Q: What chemical problem does this site pose for a binder?

A: The target, a UPF0113 domain-containing protein from Thermoprotei, offers a helical patch with alanines and a tyrosine, flanked by mostly basic side chains. A binder has to cover the nonpolar part while accommodating the charges around it. Nothing here rests on binding measurements; both the structures and the outcomes are computed.

Q: The target sequence is: MDSIVFAPIPSKVRDEVFATLAQMFGYRNVKLFFKNKKLLITKGGPRQEVFAVTNEQFNFIFNKVKTELGREPYCAGVFVGIYGKKFKPSLDICEKLFKMAKRNAIMINEQAAILFSYGRDVMLKSITKVYEPLHEIVVVIDPQENVVGLCKLITRNFNKTLCNECIVCENIIDKGWYLRKGH

The starting design, a 71-residue minibinder, is: SKMEELKAEKDRLLAEGASAEELFKLAKEALDEAFRAEDEEDENIYIDILEELLDEMARQGKDEYIREALQ

Folding the sequences together gives this model.
């Protein structure tokens, strides 16, 4: 039976994680988000997952230092993403960082957001707002600014695209729908 | 001052529509100065310079230069 073990993230991997997120959301925003956090990476599972934890949580995990009240710290780690050949950010970290940064995103209408969650690409006509500047990997949001996925930008100049039904951004990660049973 | 020199060079490069290579070199310099800054106010000014340069590289579609600058 394989056990998943947390390890401190190697500096080379941490730098790749930071650079990827900084490219998407801005250097200052990412620096601020991680100011009082440390990164961990999992070993022994099907893939290497990256988590951000507080300094208090880190010390408990690796040095068995408990809180001042003698209790185990509350584990509220943030899932940052998956490390493989490249780092792929989680949609959760993208939503947290987008809400800080309000950049590198496209908002699509509700119907398009549903279709995107089923794996469809983004058509020009579906876009209702653009959060400049756009980068190679763009955050896709619904009308409530909830992150529905990431897409790869095909063109950066929407004003020169004449076909409303042309794909302008290719789906690379999606939530697989906002499934809310009984709502 | 170094800060004023970087601000002026950034303004010049942006006004000229400089190449991604030129933007990249200044971005690396701005990042280095941000690391050397003695206080948060100075650090933030260098980060602002960096961000403007990276944003222009993004507008040019030169994401490879952005990735390299941030490594």
């Amino acid at each position: 039976m394989d056990s998943i073990v947390f390890a401190p993230i190697p500096s080379k991997v941490r730098d790749e994680v930071f650079a990827t997120l900084a490219q998407m959301f801005g250097y200052r925003n990412v620096k601020l988000f991680f100011k009082n956090k440390k990164l961990l990476i999992t070993k022994g599972g099907p893939r290497q997952e990256v988590f951000a934890v507080t300094n208090e949580q880190f010390n408990f995990i690796f040095n068995k230092v408990k809180t001042e009240l003698g209790r185990e710290p509350y584990c509220a780690g943030v899932f940052v993403g998956i490390y493989g050949k490249k780092f792929k950010p989680s949609l959760d970290i993208c939503e947290k960082l987008f809400k800080m940064a309000k950049r590198n995103a496209i908002m699509i209408n509700e119907q398009a957001a549903i279709l995107f969650s089923y794996g469809r690409d983004v058509m020009l006509k579906s876009i209702t707002k653009v959060y400049e500047p756009l980068h190679e990997i763009v955050v896709v949001i619904d009308p409530q600014e909830n992150v529905v996925g990431l897409c790869k930008l095909i063109t950066r100049n929407f004003n020169k695209t004449l076909c409303n039904e042309c794909i302008v951004c290719e789906n690379i990660i999606d939530k697989g729908w906002y499934l809310r049973k009984g709502h | 001052s170094k800060m004023e020199e970087l601000k002026a060079e950034k303004d010049r490069l942006l006004a000229e529509g400089a190449s991604a290579e030129e933007l990249f070199k200044l971005a690396k310099e701005a990042l280095d100065e941000a690391f050397r800054a003695e206080d948060e106010e100075d650090e933030n000014i260098y980060i602002d310079i960096l961000e403007e340069l990276l944003d222009e590289m993004a507008r040019q579609g030169k994401d490879e230069y952005i990735r390299e600058a941030l490594q």

How do they meet?

A: Binder L31, I47, L50 and L70 gather around target Y27. Binder E43, D48, D55 and D63 pair with target K31, R28, R103 and R156, respectively.

Q: Starting with that as the working design, take G61E. The binder's G61 sits in a loop and just grazes target R156. Is a binding penalty predicted?

A: Yes, a large one, and the model cannot place the variant with confidence. Despite the nearby arginine, the loop may need glycine's small size or its unusual backbone angles.

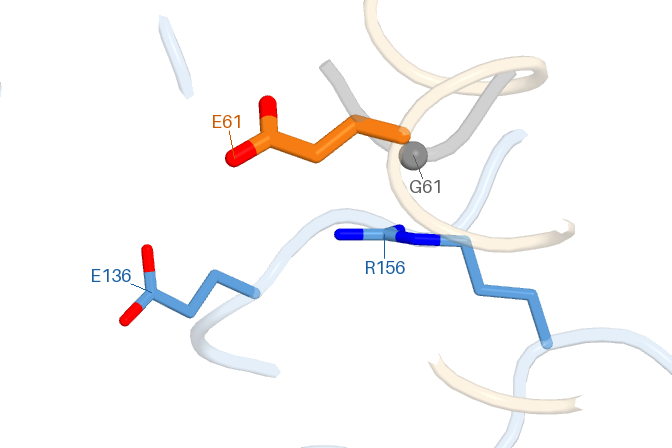
G61E laid onto the earlier pose near target E136 and R156, with the old side chain gray, the new one orange and target residues blue. Only one of the repeated predictions is pictured each time, with dashes for its possible hydrogen bonds; the text goes by what most predictions agree on, which may be fewer bonds.

Q: L50, in binder helix 3, rests against target Y27. Is L50N predicted to outperform the working design?

A: It underperforms badly, with no reliable pose. A polar amide is probably a poor substitute for leucine against an aromatic ring.

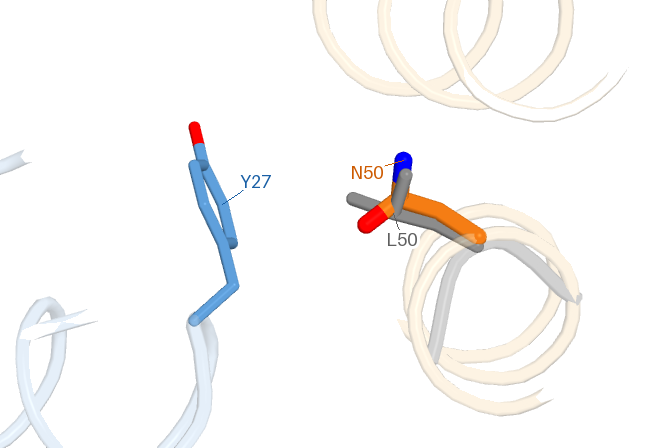
L50N laid onto the earlier pose beside target Y27.

Q: N44, also in helix 3, touches target R28 and forms a backbone hydrogen bond with it. How does N44D affect the computed favourability of binding?

A: It is essentially unaffected. Aspartate keeps the hydrogen bond and trades packing for a salt bridge to R28, perhaps an even exchange. N44 stays for now.

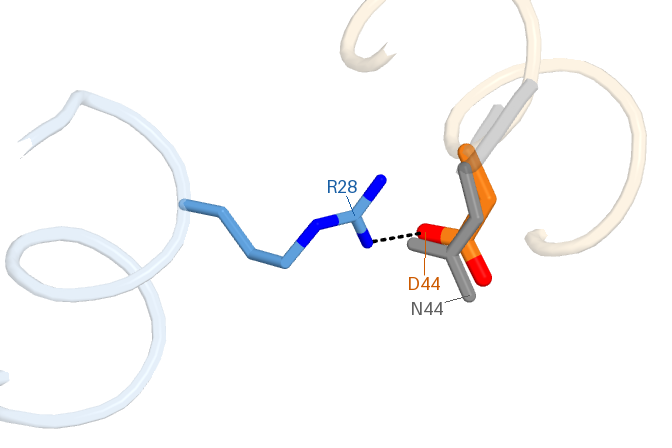
N44D with target R28.

Q: F35, in binder helix 2, only brushes target Y27. With F35E, would the modelled complex be more or less stable?

A: More stable, and F35E joins the working design. Glutamate also just brushes Y27, while binder A58 gains a backbone hydrogen bond to target R156 and binder N44 stops packing on target R28. Replacing a little-used aromatic with an acid may suit this basic surface, though the local contacts do not explain the gain.

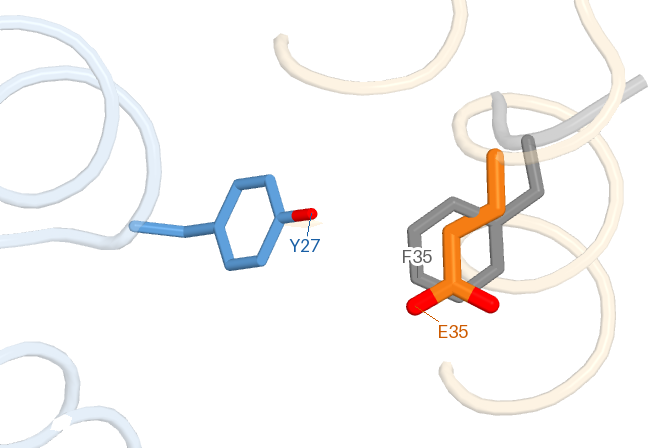
F35E with target Y27.

Q: Now N44D+E51D, both in helix 3. N44 has its backbone hydrogen bond to target R28. E51 lies against target G26 and Y27, hydrogen-bonds to Y27's backbone and pairs with R103. Any predicted penalty?

A: None; it's a bonus, and both mutations carry forward. D44 packs on R28 and forms salt bridges with R28 and K31. D51 gives up R103 but keeps its packing and now hydrogen-bonds to the backbone of both Y27 and R28. Binder E40 also picks up target K35. The shorter acid may fit that backbone better, but E51D is never tested alone, so the credit belongs to the pair.

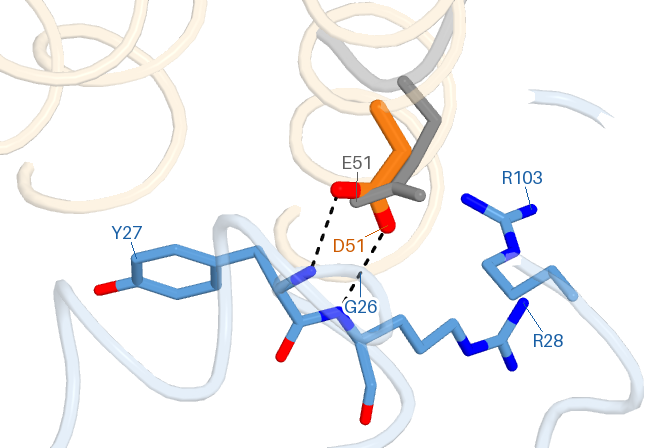
E51D with target G26, Y27, R28 and R103.

Q: L31, in binder helix 2, leans on target Y27. Does L31F beat the working design in predicted binding?

A: No, it underperforms. Phenylalanine still meets Y27, but despite some new contacts elsewhere, the salt bridges from binder D44 to target K31 and binder R67 to target E136 disappear. The larger ring may nudge the helices out of position.

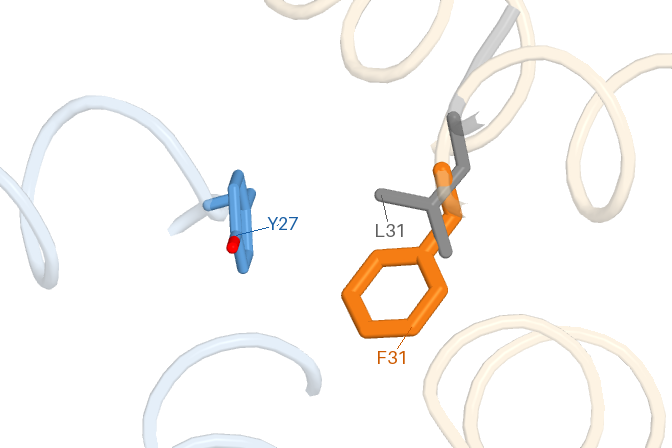
L31F with target Y27.

Q: D55, in helix 3, pairs with target R103 and touches P133. What does D55E do to the computed favourability of binding?

A: It goes down. Glutamate keeps both contacts, yet binder D44 loses target K31, and binder A58 loses its hydrogen bond to target R156. The extra methylene may shift how the helix sits.

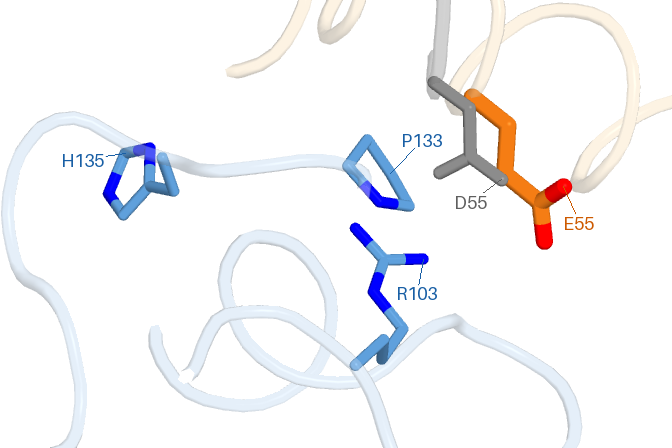
D55E with target R103, P133 and H135.

Q: I66, in binder helix 4, contacts target Q23. Would I66V make the modelled complex more or less stable?

A: More stable, so the working design takes V66. Valine still touches Q23. Binder D55 gains a hydrogen bond to target H135 and binder E43 packs on target K31, while binder D63 loses its bond to the backbone of target E136. One fewer carbon may let the binder settle more comfortably.

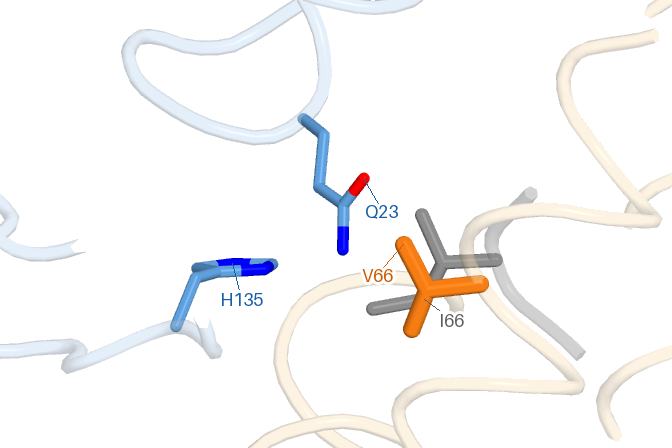
I66V with target Q23 and H135.

Q: Binder D44 lies against target R28 and pairs with both R28 and K31. Is there a predicted cost to D44E?

A: None, and no bonus either, so D44 stays. Glutamate keeps only the R28 salt bridge, and binder E40 also loses target K31. This position seems tolerant, perhaps because neighbouring acids serve the same basic residues.

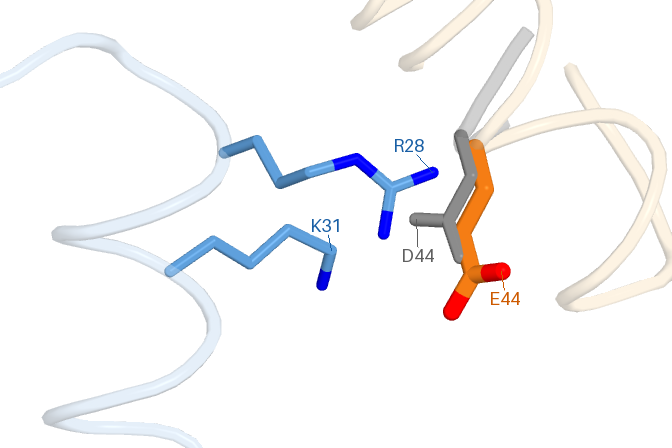
D44E with target R28 and K31.

Q: Back at the binder's loop, where G61 grazes target R156, is G61W predicted to outperform the working design?

A: It falls far short. Tryptophan reaches target I154, T155 and R156, but binder E40 and D44 both lose their salt bridges to target K31. Since an acid and an aromatic both fare badly, the loop probably depends on glycine's shape or flexibility, and added contacts do not compensate.

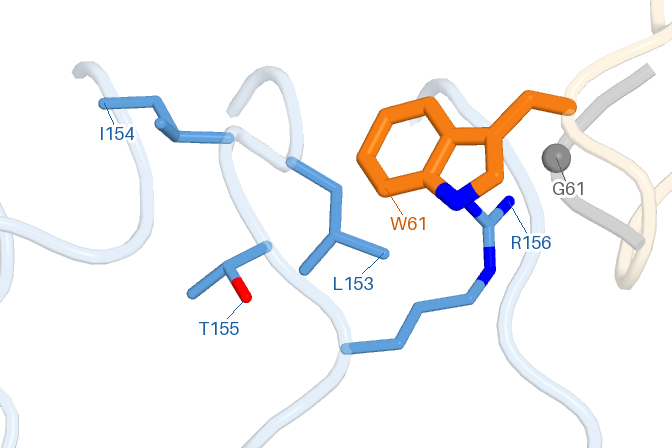
G61W with target L153, I154, T155 and R156.

Q: E43, in helix 3, packs along target K31 and pairs with its charge. How does the computed favourability of binding respond to E43Q?

A: It hardly moves, and E43 stays. Glutamine preserves the packing without the salt bridge, which may be dispensable with binder E40 and D44 nearby.

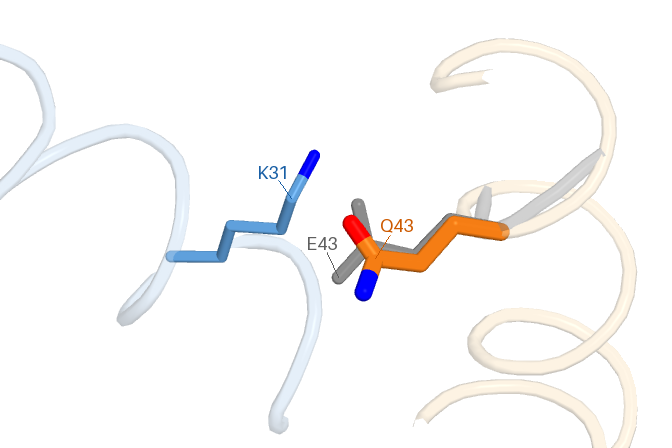
E43Q with target K31.

Q: A58, in helix 3, sits against target H135 and makes a backbone hydrogen bond with R156. With A58D, is the modelled complex more or less stable?

A: Much less stable, and no trustworthy pose emerges. A carboxylate is probably too bulky and too costly to strip of water in this spot, with target E136 close by.

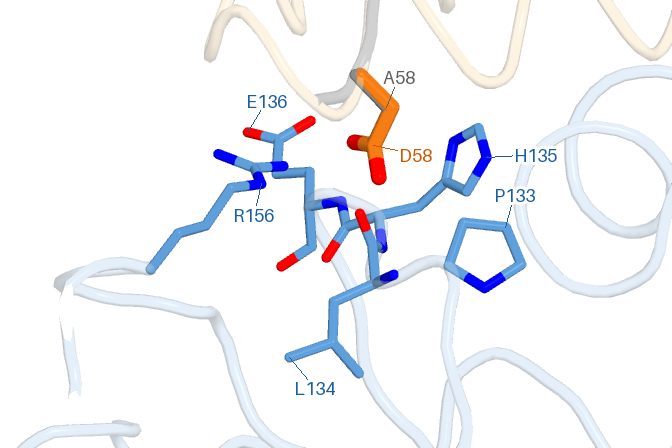
A58D laid onto the earlier pose near target P133, L134, H135, E136 and R156.

Q: Q60, in helix 3, has no lasting contact with the target. Any predicted penalty from Q60N?

A: Neither penalty nor bonus, and Q60 stays. Asparagine makes no lasting contact either, so the interface presumably takes little notice of a shorter amide.

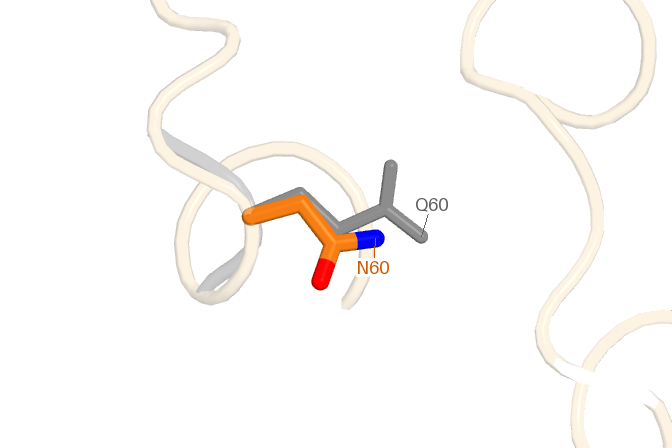
Q60N, with no target residue close enough to draw.

Q: A20, in binder helix 2, likewise has no consistent target contact. Does A20N outperform the working design in the predictions?

A: It does far worse. Asparagine also stays clear of the target, and the contacts do not explain the drop. Asparagine favours helices less than alanine does, so the binder's own fold may suffer.

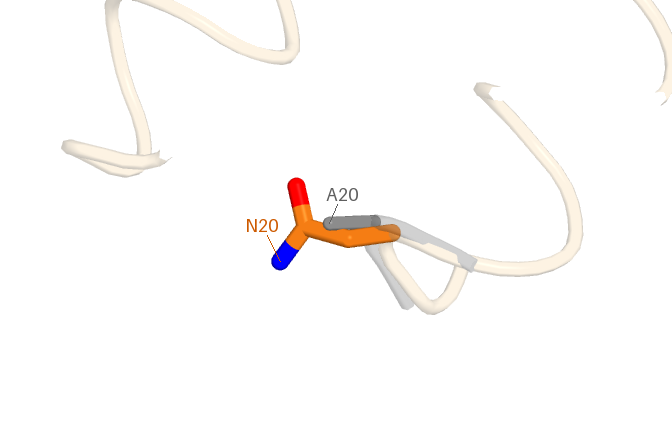
A20N, with no target residue close enough to draw.

Q: Binder D51 rests on target G26 and Y27 and hydrogen-bonds to the backbone of Y27 and R28. How does D51N affect the computed favourability of binding?

A: It drops sharply, leaving no dependable pose. The shape is nearly the same, but one oxygen that accepts hydrogen bonds becomes a donor group and the charge vanishes. The target's backbone NH groups probably need the full carboxylate.

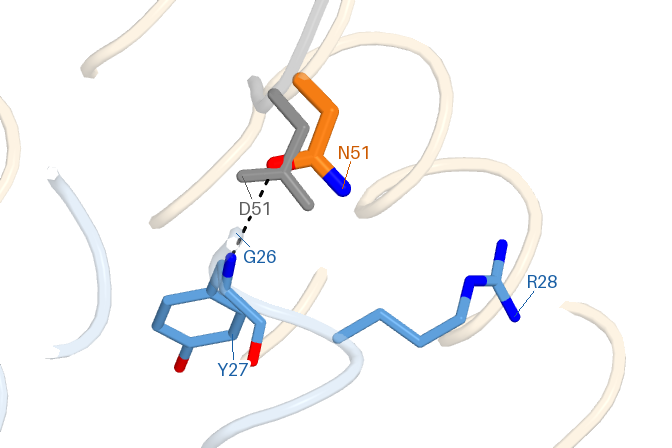
D51N laid onto the earlier pose beside target G26, Y27 and R28.

Q: Binder V66 touches target Q23. Would V66Y leave the modelled complex more or less stable?

A: Far less stable. Tyrosine finds no steady partner, binder L31 leaves target Y27, and binder E64 comes close to the like-charged target E136. With valine ahead of isoleucine and tyrosine far behind valine, room here appears limited.

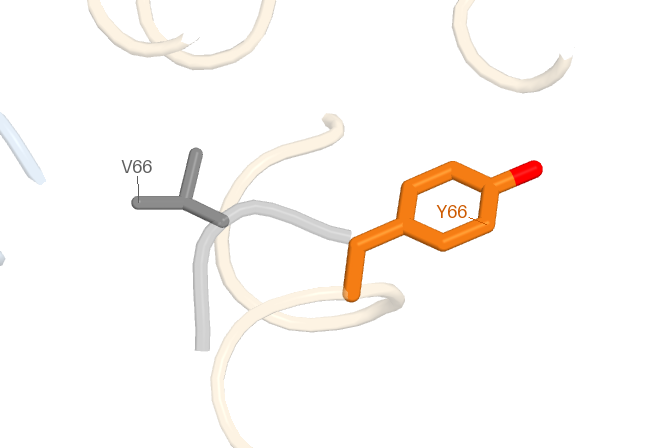
V66Y, with the old binder laid onto the new pose and no target residue close enough to draw.

Q: And D51S, replacing the binder aspartate that lies on target G26 and Y27 and bonds to the backbone of Y27 and R28? Any predicted penalty?

A: Yes, a heavy one. The binder adopts a different pose, with serine against target P10. Like asparagine, serine is polar but uncharged, which strengthens the inference that a carboxylate anchors this position.

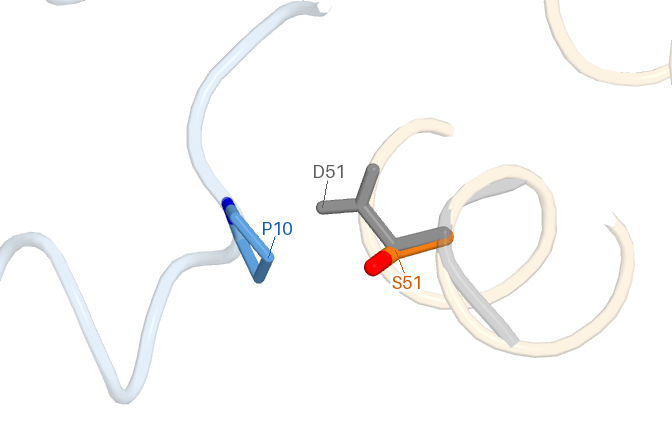
D51S near target P10, with the old binder laid onto the new pose.

Q: Which design comes out best overall?

A: The one carrying F35E+N44D+E51D+I66V. It is predicted to bind far better than the start, with a confidently modelled interface.

Its sequence is: SKMEELKAEKDRLLAEGASAEELFKLAKEALDEAERAEDEEDEDIYIDILDELLDEMARQGKDEYVREALQ

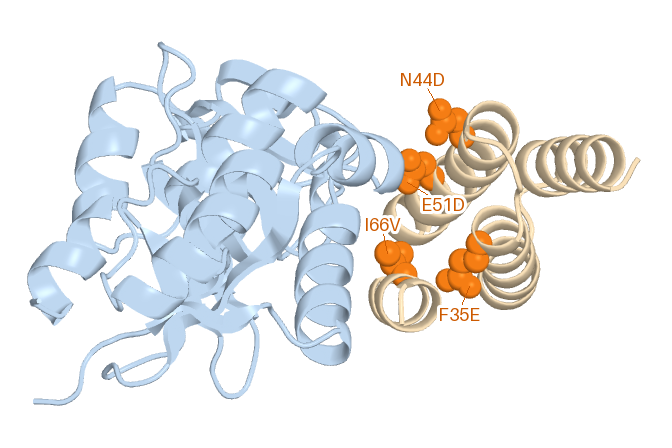
The final complex, with the target pale blue, the binder pale orange and side chains that differ from the start as orange spheres.

Q: So what does this target want from a binder?

A: The predictions favour aliphatic side chains around target Y27, supplied by binder L31, I47, L50 and L70, and a carboxylate at binder position 51 against the backbone of target Y27 and R28. Aspartate serves there in the best design, and it beats glutamate at binder position 55, facing target R103. Acids at binder positions 40, 43, 44 and 48 meet the target's R28, K31 and K35, with some freedom at 43 and 44, and glutamate is preferred to phenylalanine at binder position 35.

Elsewhere in the binder, the predictions favour small residues: A58 against target H135, G61 in the loop, V66 against target Q23, and A20 away from the interface. They disfavour aromatics at 31, 61 and 66, acids at 58 and 61, asparagine at 20 and 50, and loss of the charge at 51.